# Mutating a minibinder against an Acaryochloris protein

A methionine stands out from the surface of the target, a conserved domain protein from Acaryochloris. With a nearby leucine and threonine, it forms a largely nonpolar patch bordered by glutamates, serines and an arginine.

Target sequence: MAENGVQDRVKLVFSDILDIDLQTISDDLGPDNCDSWDSMNNLRLITALEEEFSISFSMEEISSMVDISRVFELIESKS

Starting minibinder, 80 residues: SSRRKALRIIRLFRRIAKYIEENSAKAEEFYKKYPQLFDDEYILYAKEMGLDDELIRRLRRVLRRLRRKFRKALKKLENQ

The two are predicted to dock like this:
């Protein structure tokens, strides 16, 4: 029953930090289609995700976060 | 909580400062990508969230240290 727990947890972090409804978060959510995903909120997302999953992103990984699906991939690979 | 979020940001700023110190060539990329590190935007945000003065002082201190590392790294790149 614990299907896609990572993606659900990521979406909750995004909803909290970006102040958007959870139901509006699609898998292609990114800075290009989400005005609240600006550079300040990007840093806030990074730290919240590191805390939520007890991980640390490299600076190269941070630079690669072009949409929420890439975030799913990174967290799944590091968990 | 707002306190926990602020502490995470402080830790990230320390990591960025260390990374730039060790990787001067990356300084320009980060400078352009994160301009808010060089204005008071994070300080204003912390005040709006009602963080106490101690945390705001810690945030100011880590930002000053980070900015110093960036200035040093960018100057090194200019002199290459």
């Amino acid at each position: 029953m614990a299907e896609n727990g990572v993606q659900d947890r990521v979406k909750l972090v995004f909803s909290d930090i970006l102040d958007i409804d959870l139901q509006t978060i699609s898998d292609d959510l990114g800075p290009d289609n989400c005005d609240s995903w600006d550079s300040m909120n990007n840093l806030r997302l990074i730290t919240a995700l590191e805390e939520e999953f007890s991980i640390s992103f490299s600076m190269e990984e941070i630079s690669s976060m072009v949409d929420i699906s890439r975030v799913f991939e990174l967290i799944e690979s590091k968990s | 909580s707002s306190r926990r979020k602020a502490l995470r940001i402080i830790r990230l700023f320390r990591r960025i400062a260390k990374y730039i110190e060790e990787n001067s060539a990356k300084a320009e990329e980060f400078y352009k990508k994160y301009p808010q590190l060089f204005d008071d935007e994070y300080i204003l945000y912390a005040k709006e969230m009602g963080l106490d003065d101690e945390l705001i002082r810690r945030l100011r201190r880590v930002l000053r240290r980070l900015r110093r590392k960036f200035r040093k790294a960018l100057k090194k790149l200019e002199n290459q």

The binder's first helix crosses this patch, placing L12 on target L43 and T47, and I16 and Y19 on target M59. Its second helix lies by target S63, while the following loop and third helix cover the stretch from target S39 to R44.

All structures and binding outcomes here are computer predictions, not measurements. Each variant is built on and compared with the reference, the best design so far.

## K26->R

K26->R leaves predicted affinity about the same, so the starting design remains the reference. The lysine, on helix 2, has no lasting partner, whereas the arginine forms a salt bridge with target E60. Exposed charge pairs compete with water, which may explain why this one adds so little.

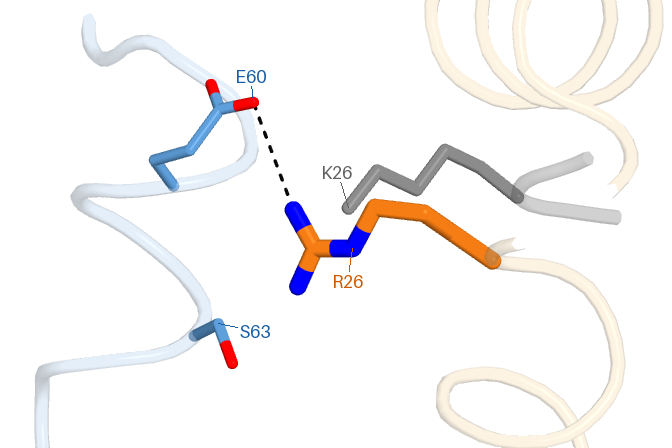
K26->R beside target E60 and S63, with the old side chain in gray, the new one in orange and target residues in blue. Dashes in these pictures mark polar contacts in a single prediction; a bond that most other predictions lack is treated as absent in the text.

## E29->K

With E29->K, predicted affinity decreases, and the mutation is dropped. The helix 2 glutamate accepts a hydrogen bond from target S63, which a lysine side chain cannot do. That is a plausible cause, although the variant cannot be placed reliably on the target.

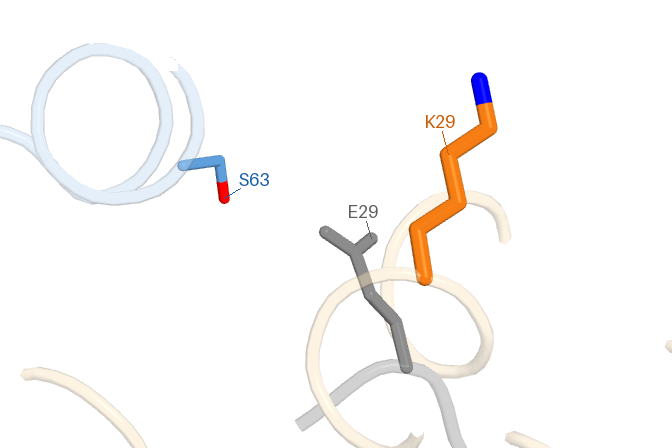
E29->K next to target S63.

## L12->Q + K26->R

The pair L12->Q + K26->R gives a predicted loss and is set aside. In the reference, L12 rests against target L43 and T47; the variant's contacts are uncertain. Since K26->R alone makes little difference, suspicion falls on the glutamine, whose polar amide would be costly to bury there.

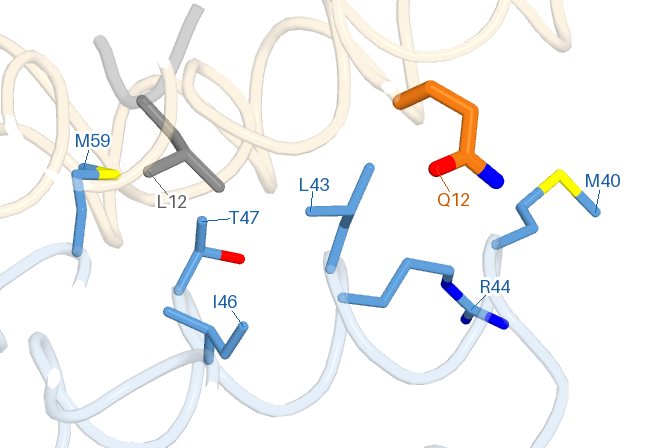
L12->Q, overlaid on the reference's position, among target M40, L43, R44, I46, T47 and M59.

## I16->M

I16->M brings a large predicted gain, and this variant becomes the reference. Both side chains reach from helix 1 to target M59, so no new partner accounts for the result. Methionine is longer, unbranched and more flexible, and it may mold itself better to the same surface.

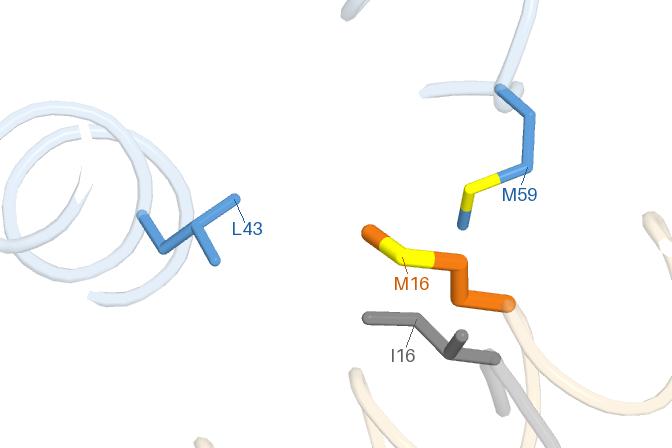
I16->M with target L43 and M59.

## R15->Y + F30->A

Predicted affinity decreases sharply with R15->Y + F30->A, and neither is kept. R15, on helix 1, pairs with target E50, hydrogen-bonds to target S56 and the F57 backbone, and lies along target M59. F30, on helix 2, covers target M59 and S63. The variant has no dependable modelled arrangement. Tyrosine lacks the charge and alanine lacks the ring, so either or both could be responsible.

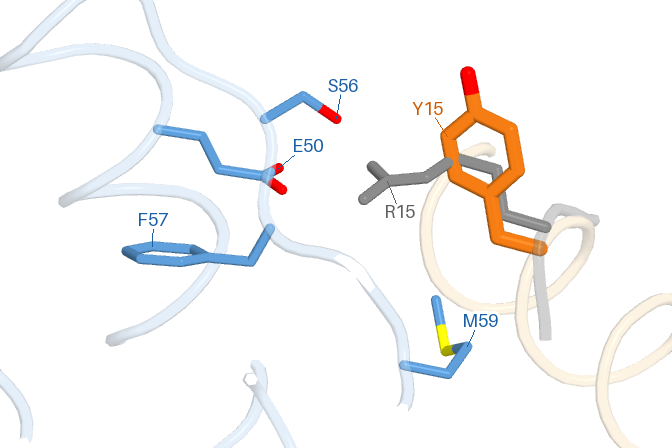
R15->Y, overlaid on the reference's position, near target E50, S56, F57 and M59.

## R4->Q + F13->Y

R4->Q + F13->Y produces a large predicted loss, leaving the reference unchanged. Of these helix 1 residues, R4 forms a salt bridge with target E51 and F13 leans on target L43. Where their replacements would sit is unclear. Removing a charge and adding a hydroxyl to a nonpolar contact are both possible costs, which this variant cannot separate.

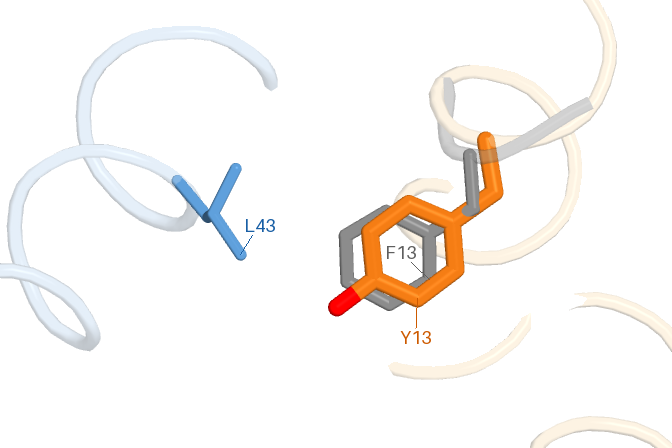
F13->Y beside target L43.

## I9->L

Predicted affinity increases with I9->L, which is carried forward. The helix 1 isoleucine only grazes target R44 and T47, while leucine settles against target L43. Binder M16 now also reaches target L43, and binder R8 gains a hydrogen bond to the backbone of target T47. Moving the side chain's branch point outward seems to let the helix seat more snugly.

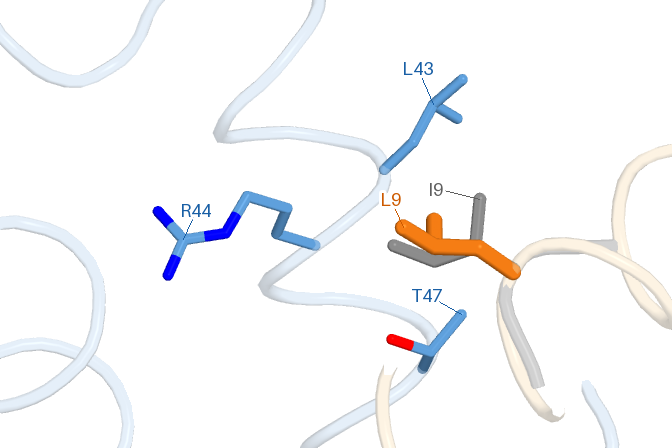
I9->L among target L43, R44 and T47.

## K33->F

For K33->F, the result is a large predicted loss, so lysine stays. K33, on helix 2, lies against target S63, but the phenylalanine merely brushes target S39 and N42. Although binder Y34 picks up a contact with target S39, binder R8 loses its hydrogen bond to target T47 and binder Q36 no longer rests on target M40. The ring appears to unsettle the interface without finding a nonpolar partner.

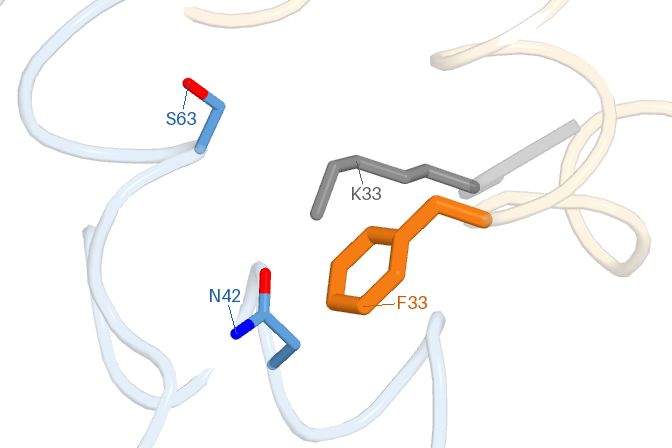
K33->F with target N42 and S63.

## R4->N + E41->P

Combining R4->N + E41->P causes a steep decrease in predicted affinity, and both are discarded. No trustworthy complex emerges. Asparagine cannot replace the salt bridge from R4 to target E51. Binder E41 hardly meets target M40, but proline lacks a backbone amide hydrogen and could distort helix 3. Both variants that remove R4 fare badly, though each carries a second suspect.

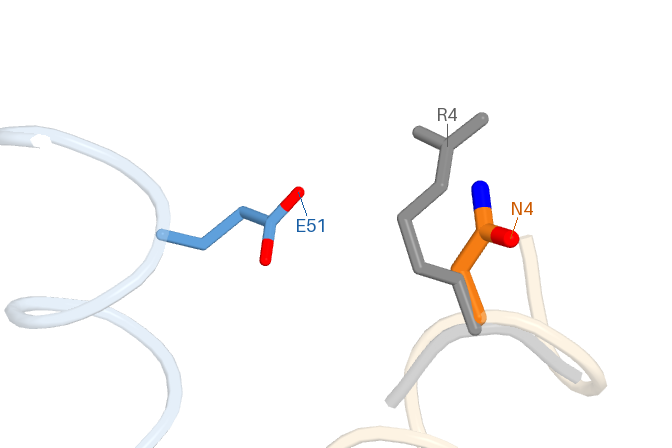
R4->N near target E51.

## K26->R + E41->A

K26->R + E41->A yields a predicted gain, and both mutations enter the reference. Where K26 has no regular contact, R26 hydrogen-bonds to target S63. A41, like the glutamate before it, only skims target M40, though alanine suits a helix and removes a negative charge near an acidic target. K26->R alone is neutral in the starting design, so the gain could reflect the alanine, the pairing or the changed background.

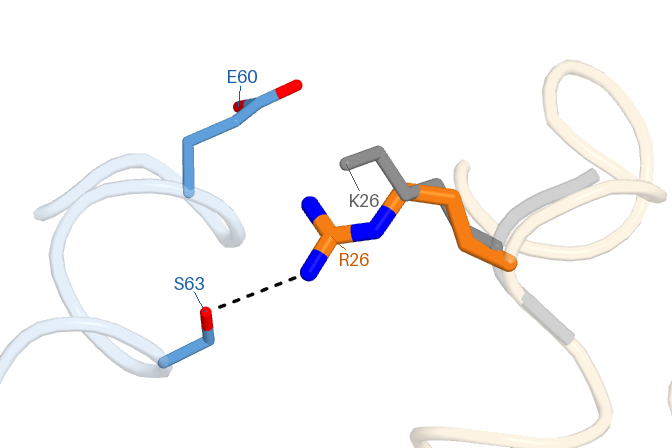
K26->R alongside target E60 and S63.

## K33->F on the updated reference

In this background, K33->F decreases predicted affinity and is not retained. The lysine now hydrogen-bonds to the backbone of target S63. F33 instead sits against target S39 and makes a backbone hydrogen bond with it. Elsewhere, L12 reaches target I46 and R26 pairs with target E60, while R4 loses its packing against target E51. Both phenylalanine variants suggest that contact with target S63 is worth more than what replaces it.

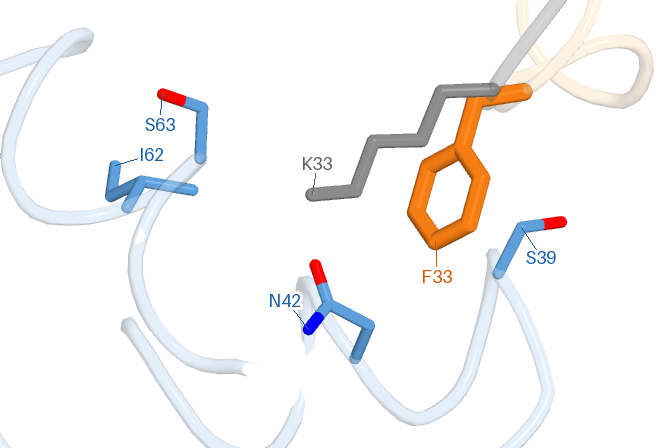
K33->F with target S39, N42, I62 and S63.

## F38->L + L44->K

A predicted loss follows F38->L + L44->K, and the reference stands. Neither binder position, one in a loop and one on helix 3, holds a contact with the target before or after. Binder E29 even gains a hydrogen bond to target S63, so the contacts do not explain the result. The original side chains may support the binder's own fold.

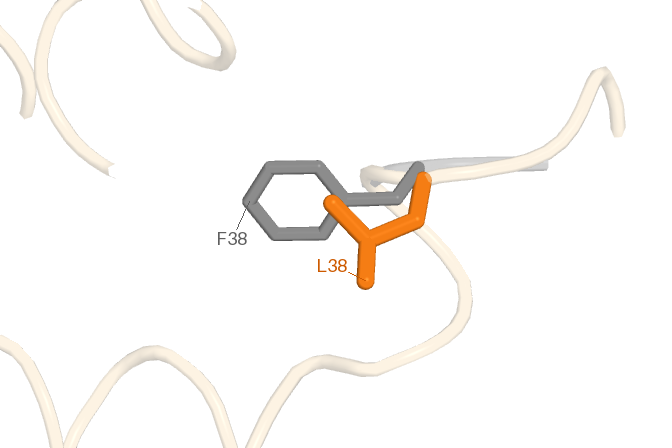
F38->L, with no target residue close enough to be drawn.

## K5->E + L37->G

With K5->E + L37->G, predicted affinity decreases, and the pair is dropped. K5, on helix 1, scarcely reaches target D16, whereas E5 forms a salt bridge with target R44. In the loop, glycine gives up L37's faint contact with target L43.

The effects spread. Binder L9 and F13 gain contact with target L43 as M16 loses it, E29 gains a hydrogen bond to target S63, Q36 loses one to target S39, and R4 no longer lies against target E51. A loop loosened by glycine might outweigh the new charge pair.

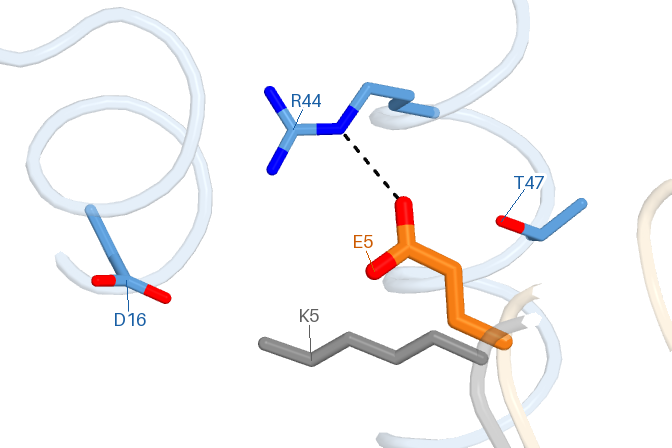
K5->E near target D16, R44 and T47.

## L12->F

L12->F leads to a large predicted loss, so leucine remains. The ring keeps leucine's contacts with target L43 and T47 and adds target M59 and I62, while binder K5 ends up near the equally positive target R44. More contacts need not mean a better fit: a bulky residue at the center may wedge the helix out of position.

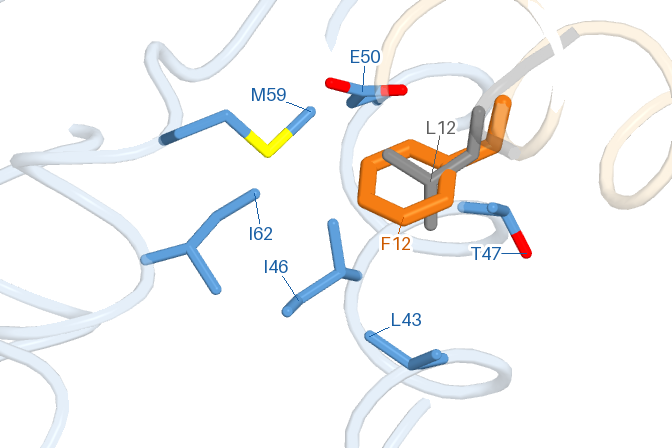
L12->F surrounded by target L43, I46, T47, E50, M59 and I62.

## L12->F + P35->Y

L12->F + P35->Y greatly decreases predicted affinity, and neither is adopted. In the reference, L12 sits on target L43 and T47, and the loop residue P35 lightly brushes target S39. The variant's placement is too uncertain to interpret. L12->F alone suffices for a large predicted loss, and the tyrosine does not rescue it.

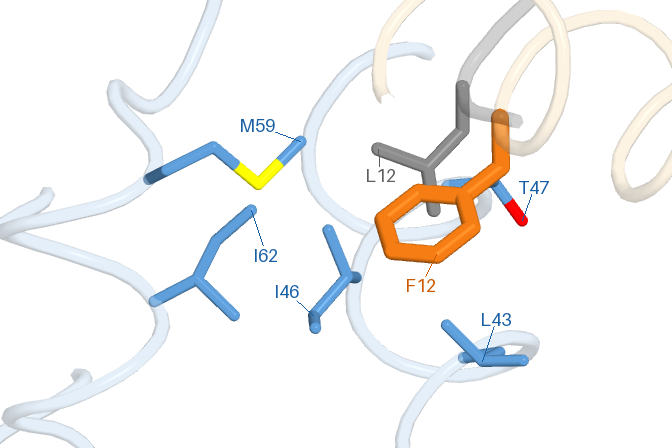
L12->F with target L43, I46, T47, M59 and I62.

## K5->E + D53->E

The pair K5->E + D53->E gives a predicted gain and makes a new reference. E5 trades lysine's marginal contact with target D16 for packing and a salt bridge with target R44, although binder R4 loses its packing against target E51. Position 53, on helix 4, has no lasting target contact with either side chain. The salt bridge is the likelier contributor, which would implicate L37->G in the earlier loss, but K5->E is never tested alone.

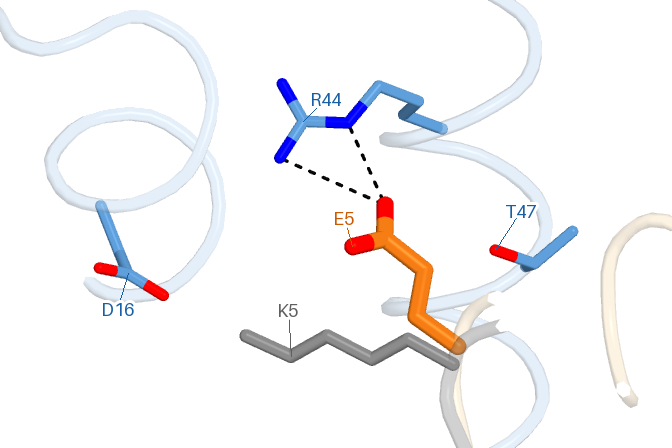
K5->E beside target D16, R44 and T47.

## Y42->L

Predicted affinity decreases with Y42->L, so tyrosine is kept. Both side chains reach from helix 3 to target M40, and the differences appear elsewhere. Binder F13 and Q36 gain contact with target L43, and Q36 also with target S39. However, L12 comes away from target L43 and T47, and R8 loses its hydrogen bond to the target T47 backbone. The smaller residue may let the binder tilt away from its central contacts.

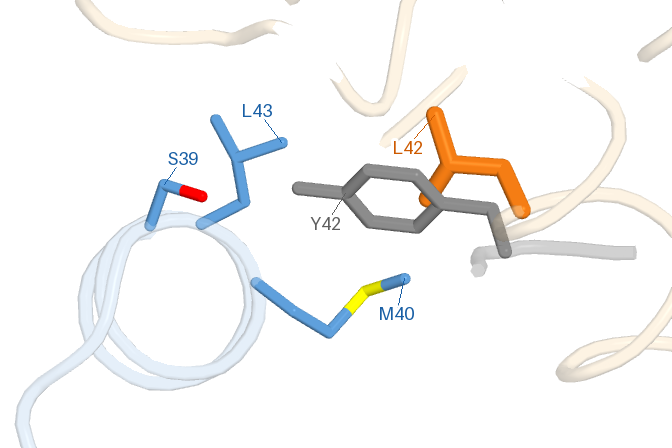
Y42->L near target S39, M40 and L43.

## The final design

The best design carries K5->E + I9->L + I16->M + K26->R + E41->A + D53->E. It shows a large predicted gain over the start, and its interface is modelled with confidence.

Final sequence: SSRREALRLIRLFRRMAKYIEENSARAEEFYKKYPQLFDDAYILYAKEMGLDEELIRRLRRVLRRLRRKFRKALKKLENQ

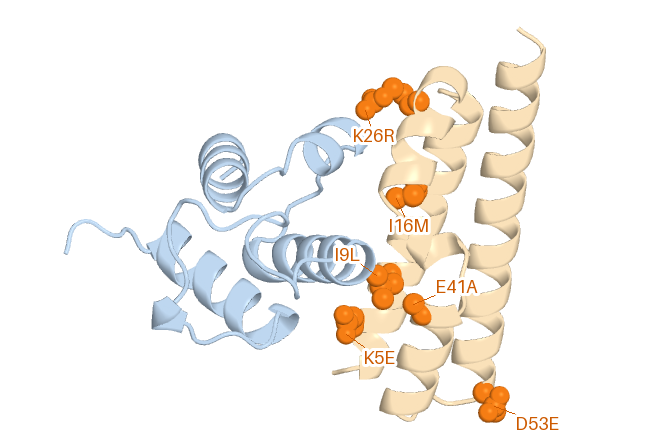
The whole final complex, with the target in pale blue, the binder in pale orange and side chains that differ from the start as orange spheres.

## What this target wants from a binder

The predictions favor well-fitted nonpolar side chains along helix 1: leucine at 9 against target R44 and T47, leucine at 12 on target L43 and T47, and methionine at 16 spanning target L43 and M59. Aromatic residues flank this core, with binder Y19 and F30 on target M59, Y34 on target L43, and Y42 and Y45 on target M40.

Around the edge, the favored designs match charges and supply hydrogen bonds. Arginines at binder positions 4, 8 and 15 face target E51 and E50, and glutamate at 5 faces target R44. Binder R26 and K33 bond to target S63, and Q36 to target D38, S39 and the M40 backbone.

Single mutations argue against phenylalanine at binder position 12 or 33, lysine at 29 and leucine at 42. Paired mutations warn, less conclusively, against a polar residue at 12, glycine at 37, proline at 41 and the removal of R4, R15 or F30. Overall, the predictions favor matching this surface's shape and charge over simply adding contacts.